User: The target is 2-C-methyl-D-erythritol 2,4-cyclodiphosphate synthase from Bacillota: MRIGQGYDVHRLVEGRDLILGGVKIPYEKGLLGHSDADVLVHAVMDALLGAAALGDIGQHFPDTDPAYAGISSIELLRHVGRLLSEHSYIIENIDATVIAQRPKLLSYRPKMAENIAEALGISPGQVSVKATTEEGLGFTGTGEGISAQAITLLTEVENYCYDKEMMASPGCGGCCPGRGCVSKRGLREKGQESRKSTGKAEAPDLQTLARHD

The starting design is a 69-residue minibinder: MSELEMHLEYSRRMLAAGSEDAPELYIARLKLQLAARRSGDPRLTRQAERVMRRMERRREEVFRARRAQ

Backbone model:
């Protein structure tokens, strides 16, 4: 498992739209930057890239690359998601905080989490978006800027112990080899390999994304 | 059977069953990807690339269907 952390800050200015987590929020000011200045999405991207040891936003999306000109930060996040899959990473969860004195963000937070999850191809239940003030202190507390921070947990797919019901065939290579073809349910298997699986939490797992129903 | 052959069989079974488990489709595709990178068998690697594309299309169909809800 790998942990990553991201932090970003942008100045609030007149004449710009306020976009956070891909949501346009009514307000008299918006965030200054070269993109849509979505500080929350930028923090999430840096957390993901950091967890994967793939550098930062600037290394992947330089201002001089015409392929990304005019792209929203959510589209850049989709690209980060594809980079993670190319490097065989599984996103376990994302925990993010927006630090803003104004405007109030409570009603927008579910949509922010949905946009982030959709861009990454994960469940909204894997994305937490929180908001807090700075008690009127500092540049966020005085309304000069908005900051965001994010933490993510990744699993390398090589180390992931998969739902083993579908790997119950002889010579299962996706299991933990030293333990035979142990499924999640295999902790209770008595020598017959049933085609059922039993949940075993290694971390918040991706199986909750596509419920068995 | 080789590691790549095992992941190919598993992935084909998921596709044949019409799996709607997006996380398992994603994980299986990545395990197949790693097995293909480690393989020295170009025939099996070409099969793996085809199966990986089918799995990602299936996963995208699952997400598309969920967005319509």
């Amino acid at each position: 498992m790998r942990i990553g952390q991201g932090y970003d800050v942008h100045r609030l200015v007149e004449g710009r739209d306020l976009i956070l987590g891909g949501v346009k929020i009514p307000y008299e000011k918006g965030l200054l930057g070269h993109s849509d200045a979505d500080v929350l999405v930028h923090a999430v991207m840096d957390a993901l890239l950091g967890a994967a040891a793939l550098g930062d936003i600037g290394q992947h999306f330089p201002d001089t690359d015409p392929a990304y000109a005019g792209i929203s930060s959510i589209e850049l996040l989709r690209h980060v998601g594809r980079l993670l899959s190319e490097h065989s990473y599984i996103i376990e969860n994302i925990d993010a905080t927006v630090i803003a004195q104004r405007p109030k963000l409570l009603s927008y937070r579910p949509k922010m989490a949905e946009n982030i999850a959709e861009a990454l191809g994960i469940s909204p239940g894997q994305v937490s978006v929180k908001a807090t003030t700075e008690e009127g202190l500092g540049f966020t507390g005085t309304g000069e800027g908005i900051s965001a921070q994010a933490i993510t947990l990744l699993t390398e797919v090589e180390n992931y112990c998969y739902d083993k019901e579908m790997m119950a065939s002889p010579g299962c290579g996706g299991c933990c080899p030293g333990r035979g073809c142990v499924s999640k349910r295999g902790l209770r298997e008595k020598g017959q390999e049933s085609r059922k699986s039993t949940g075993k939490a290694e971390a918040p797992d991706l199986q909750t994304l596509a419920r068995h129903d | 059977m080789s590691e790549l052959e095992m992941h190919l069989e598993y992935s084909r079974r998921m596709l044949a069953a019409g799996s709607e488990d997006a996380p398992e489709l994603y994980i299986a595709r990545l395990k197949l990807q790693l097995a293909a990178r480690r393989s020295g068998d170009p025939r099996l690697t070409r099969q793996a690339e085809r199966v990986m594309r089918r799995m990602e299309r299936r996963r995208e169909e699952v997400f598309r269907a969920r967005r319509a809800q």

Where do they meet?

Advisor: The binder's helix 2 lies across target S85 to I90 and V157 to Y162, a mix of hydrophobic side chains and exposed backbone. Helix 1 reaches target M166 and M167, and helix 3 meets target E118 and G121. Every structure and binding outcome here is a computational prediction, not an assay result.

User: The first mutant has R to L at position 13 in helix 1 and F to V at position 63 in helix 3. R13 hydrogen-bonds to target S169, and F63 rests on target G121. Is it predicted to outperform the start?

Advisor: No, it is predicted to underperform, so the start remains the incumbent, the best design so far. No reliable pose emerges. Losing either the hydrogen bond or the aromatic packing could be responsible.

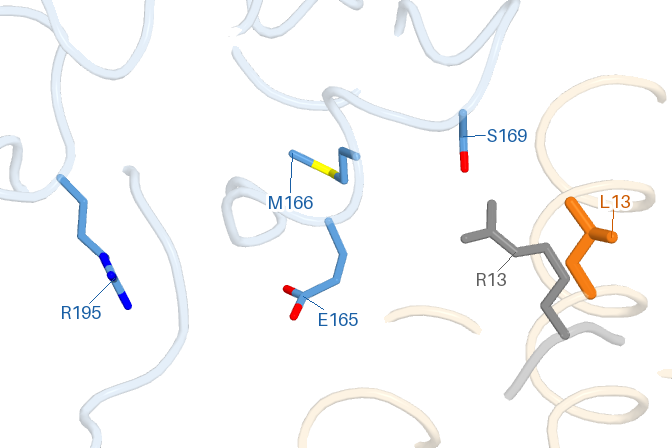
R to L at position 13, with the old side chain gray, the new one orange, and target E165, M166, S169 and R195 blue. Each close-up shows one of several predicted models, with close polar atoms joined by dashes; the text goes by what most predictions agree on, which may be fewer bonds.

User: How would you classify R to W at position 13 with P to L at position 23? R13 bonds to target S169, while P23, in helix 2, has no stable contact.

Advisor: About neutral for predicted affinity, so neither edit is kept. In a shifted pose, W13 lies along target A201 to P204 and bonds to the backbone of A201 and E202, while L23 grazes target I90. The new contacts may merely offset those given up.

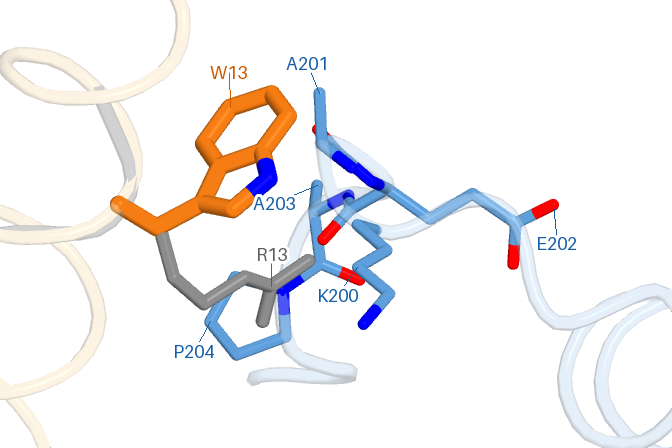
R to W at position 13 near target K200 to P204, with the old binder laid onto the new pose.

User: Binder L30, in helix 2, sits against target S85, S88 and V157. Does L to N at position 30 improve binding, or is it a liability?

Advisor: It is a large predicted liability here and is dropped. No dependable binding mode is found, suggesting that this particular design relies on the leucine's packing to seat itself.

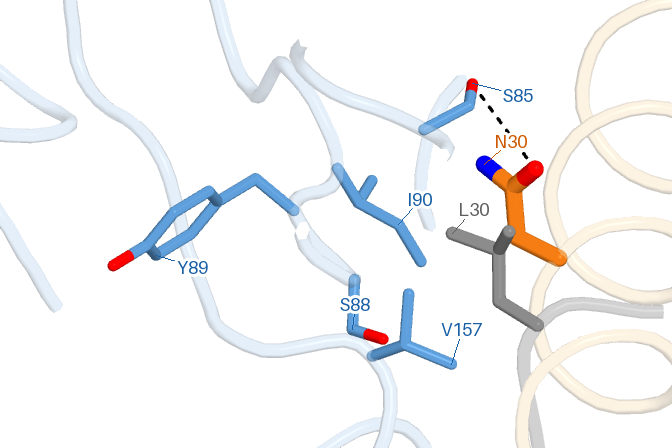
L to N at position 30, with target S85, S88, Y89, I90 and V157.

User: In helix 2, I27 contacts target I90, Y160 and Y162, and L34 contacts target S88, V157 and E158. Does I to W at position 27 with L to S at position 34 beat the incumbent?

Advisor: No, its predicted binding is far worse and its placement uncertain, so the incumbent stays. Tryptophan may crowd the target's tyrosines, and serine may leave too little hydrophobic surface, but the effects cannot be separated.

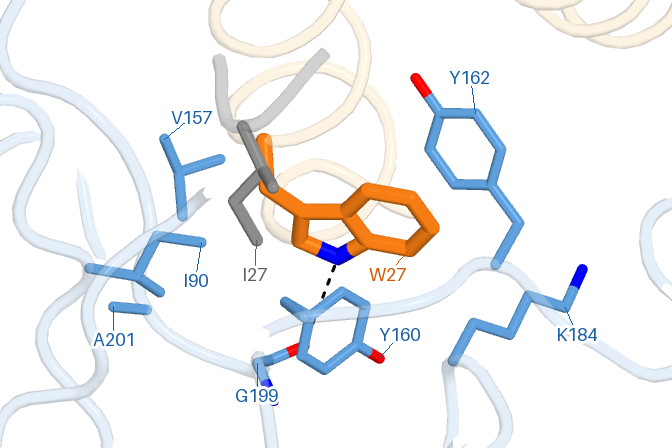
I to W at position 27, with target residues including I90, V157, Y160 and Y162.

User: Classify Q to Y at position 33 with F to V at position 63. Q33, in helix 2, hydrogen-bonds to target S88 and the backbone of S85 and E86; F63 touches target G121.

Advisor: Strongly affinity-reducing in the prediction, and not kept. There is no trustworthy pose to inspect. Tyrosine probably cannot reproduce glutamine's hydrogen bonds, though the smaller side chain at 63 may also contribute.

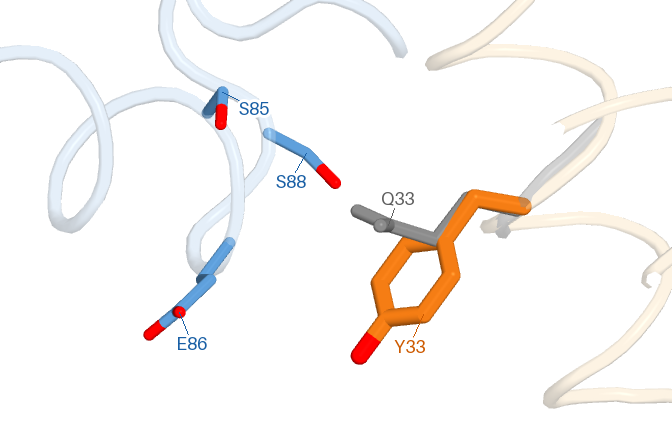
Q to Y at position 33 near target S85, E86 and S88, with the mutant laid onto the earlier design's pose.

User: Neither A22 nor P23, in helix 2, touches the target consistently. Does A to L at position 22 with P to F at position 23 help or hurt?

Advisor: It improves predicted binding and becomes the incumbent. L22 meets target S123, and F23 lies against target Q126 and Y160. The pose shifts: binder Y26 moves its backbone hydrogen bond from target Y89 to I91 and trades packing against S85 for I122, while binder L30 gains target I90. The larger hydrophobic side chains probably extend the buried surface, though neither earns the credit alone.

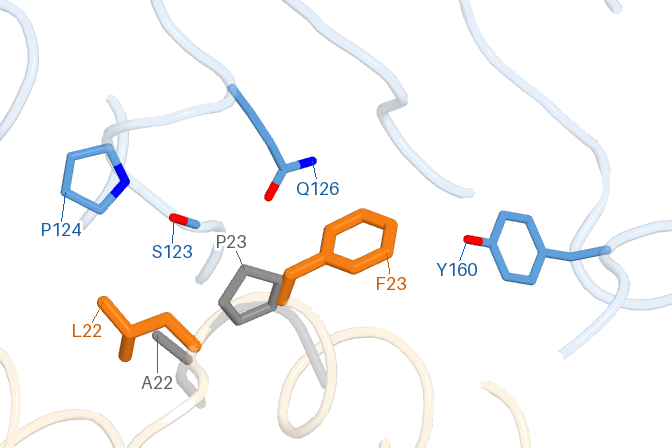
P to F at position 23 and A to L at position 22 near target S123, P124, Q126 and Y160, with the old binder laid onto the new pose.

User: Binder L30 now contacts target S85, I90 and V157, and F63 contacts target A117, E118 and P124. Does L to I at position 30 with F to I at position 63 outperform the incumbent?

Advisor: No, it is predicted to fall far short and is discarded. No convincing pose forms. Isoleucine branches close to the backbone and may fit poorly at either site, despite being hydrophobic.

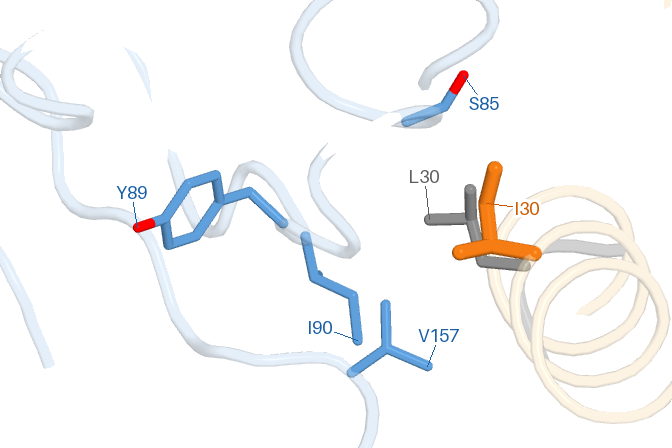
L to I at position 30 near target S85, Y89, I90 and V157, with the mutant laid onto the earlier design's pose.

User: How does I to V at position 27 with R to K at position 37 rate? I27 touches target I90, Y160 and Y162. R37, also in helix 2, leans on target E86 and bonds to its backbone and to S88.

Advisor: Affinity-enhancing, as computed, and both edits carry forward. The pose shifts, with V27 keeping the same partners and K37 retaining just the bond to target E86's backbone. The contacts do not explain the gain; perhaps smaller side chains let the helix settle better.

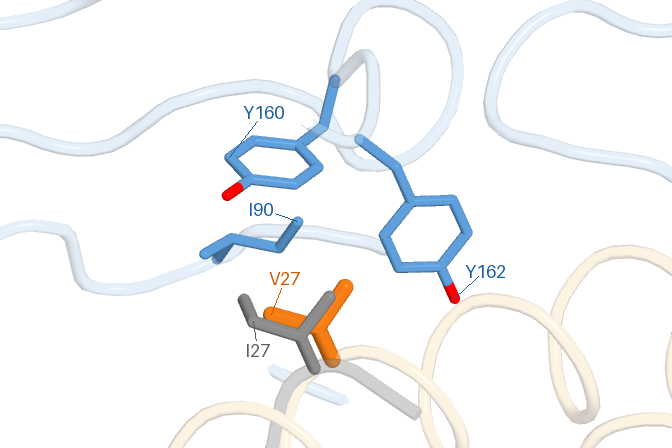
I to V at position 27, with target I90, Y160 and Y162.

User: In this incumbent, M6 in helix 1 touches target G173, and K37 bonds to target E86's backbone. Is M to K at position 6 with K to H at position 37 an improvement or a liability?

Advisor: A predicted liability, so the incumbent stands. Neither new residue holds a contact, although binder Q33 gains a bond to target S85's backbone as the pose moves. Histidine may be too short to replace lysine, and the lost methionine contact may also matter.

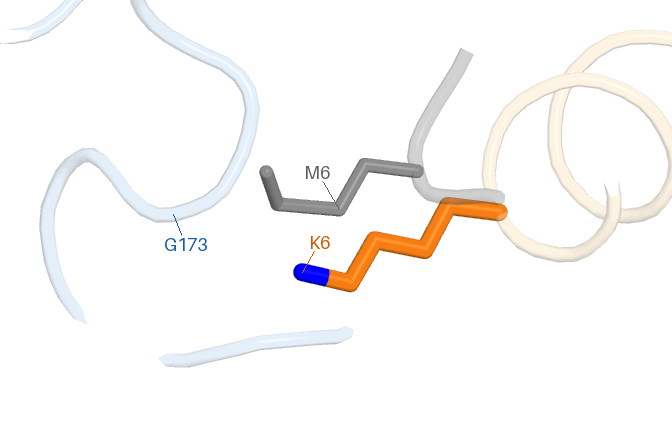
M to K at position 6, with target G173.

User: E3, in helix 1, has no lasting contact, and R59, in helix 3, rests on target G121. Does E to L at position 3 with R to E at position 59 surpass the incumbent?

Advisor: No, modelled binding is far weaker, and both edits are dropped. Neither new residue engages the target. The binder shifts, gaining some contacts around target S85 to Y89 but losing those from L22 to target S123, F23 to target Q126 and Y26 to target I91. Reversing the charge at 59 may be unfavorable near target E118, though that edit is not isolated.

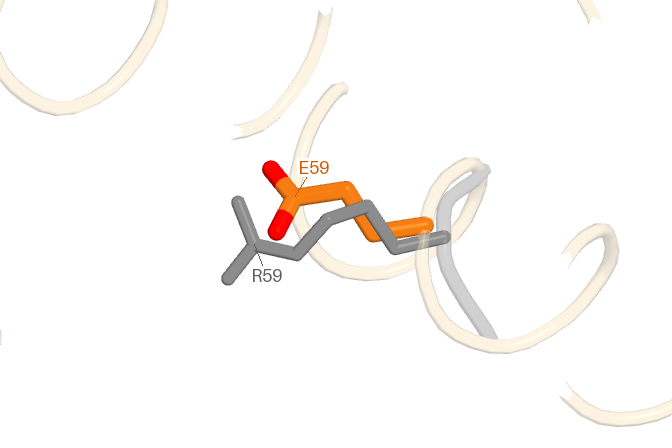
R to E at position 59, with the old binder laid onto the new pose and no target residue close enough to draw.

User: Classify E to R at position 3 alone, replacing that same unengaged glutamate.

Advisor: Neutral in the prediction, leaving the incumbent unchanged. R3 only brushes target P177, so it probably lies too far out to matter much.

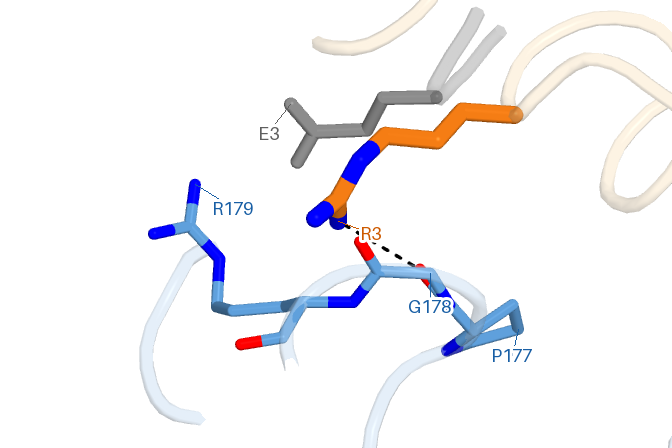
E to R at position 3, with target P177, G178 and R179.

User: Binder L34 lies against target V157 and E158. Does L to V at position 34 help binding or hinder it?

Advisor: It hinders predicted binding, so leucine stays. V34 reaches target V157 but not E158. The pose shifts, adding a bond from binder Q33 to target S85's backbone but breaking the salt bridge from binder R66 to target E114. Leucine's extra reach appears useful here.

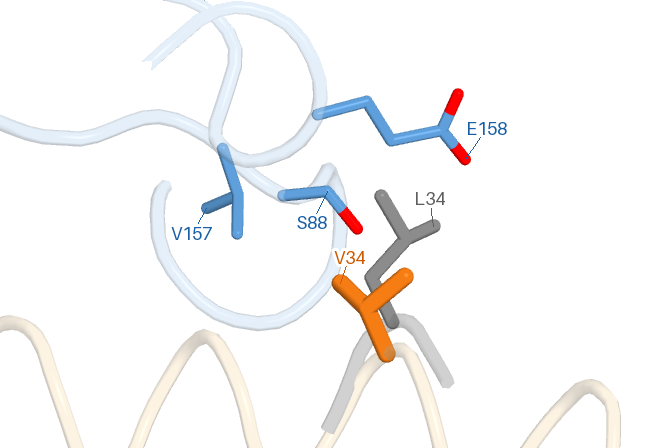
L to V at position 34, with target S88, V157 and E158.

User: Binder L30 touches target S85, I90 and V157. Does L to N at position 30, made in the current incumbent, outperform it?

Advisor: Yes, it is predicted to bind better and becomes the incumbent. N30 hydrogen-bonds to target S85 while staying against I90. The same edit is very costly in the starting design. Plausibly the edits adopted since then seat the helix so that asparagine can exchange some packing for a well-placed polar bond.

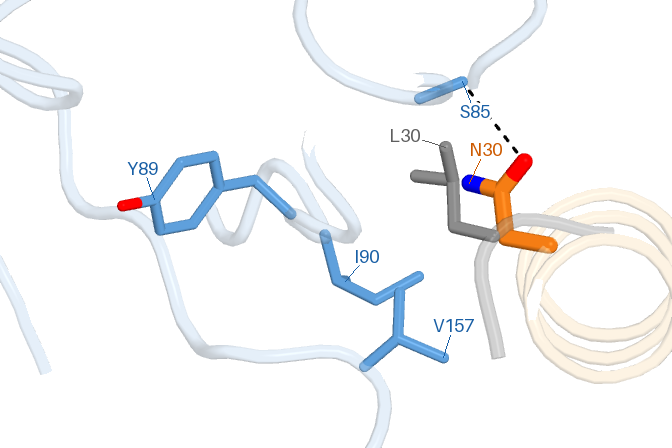
L to N at position 30, with target S85, Y89, I90 and V157.

User: H7, in helix 1, grazes target Y162, and L22 contacts target S123. Where would you place H to R at position 7 with L to Y at position 22?

Advisor: As sharply reducing computed affinity, so it is not adopted. R7 gains a salt bridge to target D163 and contact with M166, but Y22 finds no stable partner. The shifted binder loses packing from Y10 to target Y162 and K31 to target Y160, plus R66's bridge to target E114. Either edit might displace the binder at a cost exceeding the local gain.

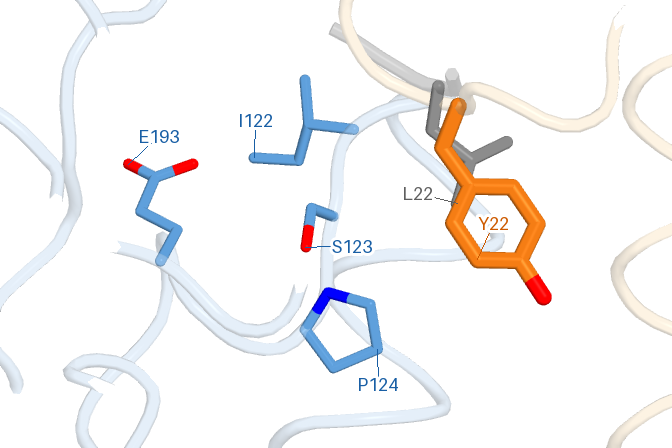
L to Y at position 22, with target I122, S123, P124 and E193.

User: E9, in helix 1, just reaches target P170, and A28, in helix 2, brushes target Y162. Is E to P at position 9 with A to I at position 28 a benefit or a liability?

Advisor: A large predicted liability, and the incumbent holds. P9 has no consistent contact, while I28 meets target V182. The pose moves, adding some packing elsewhere but costing helix 3 interactions with target A117, E118 and G121. Proline may disrupt helix 1, or the bulkier isoleucine may tilt the binder.

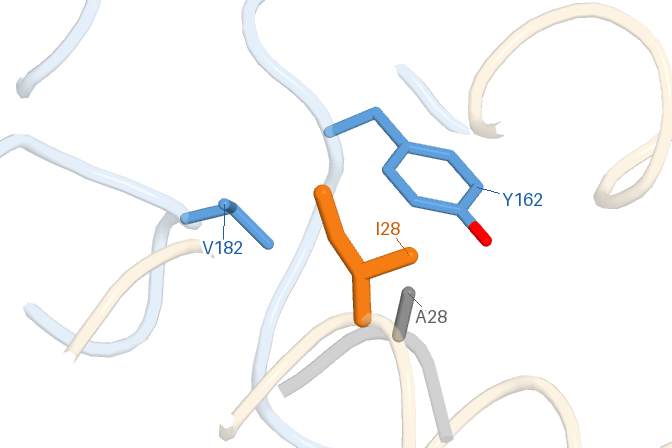
A to I at position 28, with target Y162 and V182.

User: Which design is best overall?

Advisor: The one with A to L at position 22, P to F at position 23, I to V at position 27, L to N at position 30 and R to K at position 37. It has a confidently modelled interface and far better predicted binding than the start.

Its sequence is: MSELEMHLEYSRRMLAAGSEDLFELYVARNKLQLAAKRSGDPRLTRQAERVMRRMERRREEVFRARRAQ

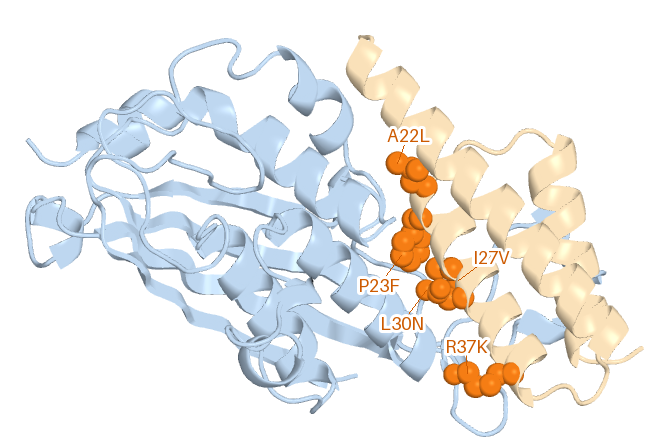
The final complex, with the target pale blue, the binder pale orange and side chains that differ from the start as orange spheres.

User: What does this target want from a binder?

Advisor: The predictions favor a helix 2 that combines fitted hydrophobic packing with hydrogen bonds. Binder L22 and F23 cover target S123, Q126 and Y160, Y26 lies on target I90 and I122, compact V27 meets target Y160 and Y162, and L34 spans target V157 and E158. Long basic side chains flank these: K31 bonds to the target backbone at V157 and Y160, K37 does so at E86, and R38 pairs with target E158. Polar N30 and Q33 face target S85, with asparagine favored only in the remodelled helix.

On helix 3, the predictions favor aromatic F63 against target A117, E118 and P124, and arginines at 59, 66 and 67 for target G121, E114 and E118, respectively. On helix 1, Y10 covers target Y162 and M167, and R13 bonds to target M166's backbone.

They argue against shortening binder position 34. Less certainly, because the edits come in pairs, they disfavor large aromatics at 22, 27 or 33, valine or isoleucine at 63, an acid at 59 and proline within helix 1. New contacts at the edge seem worth little when they unseat established ones.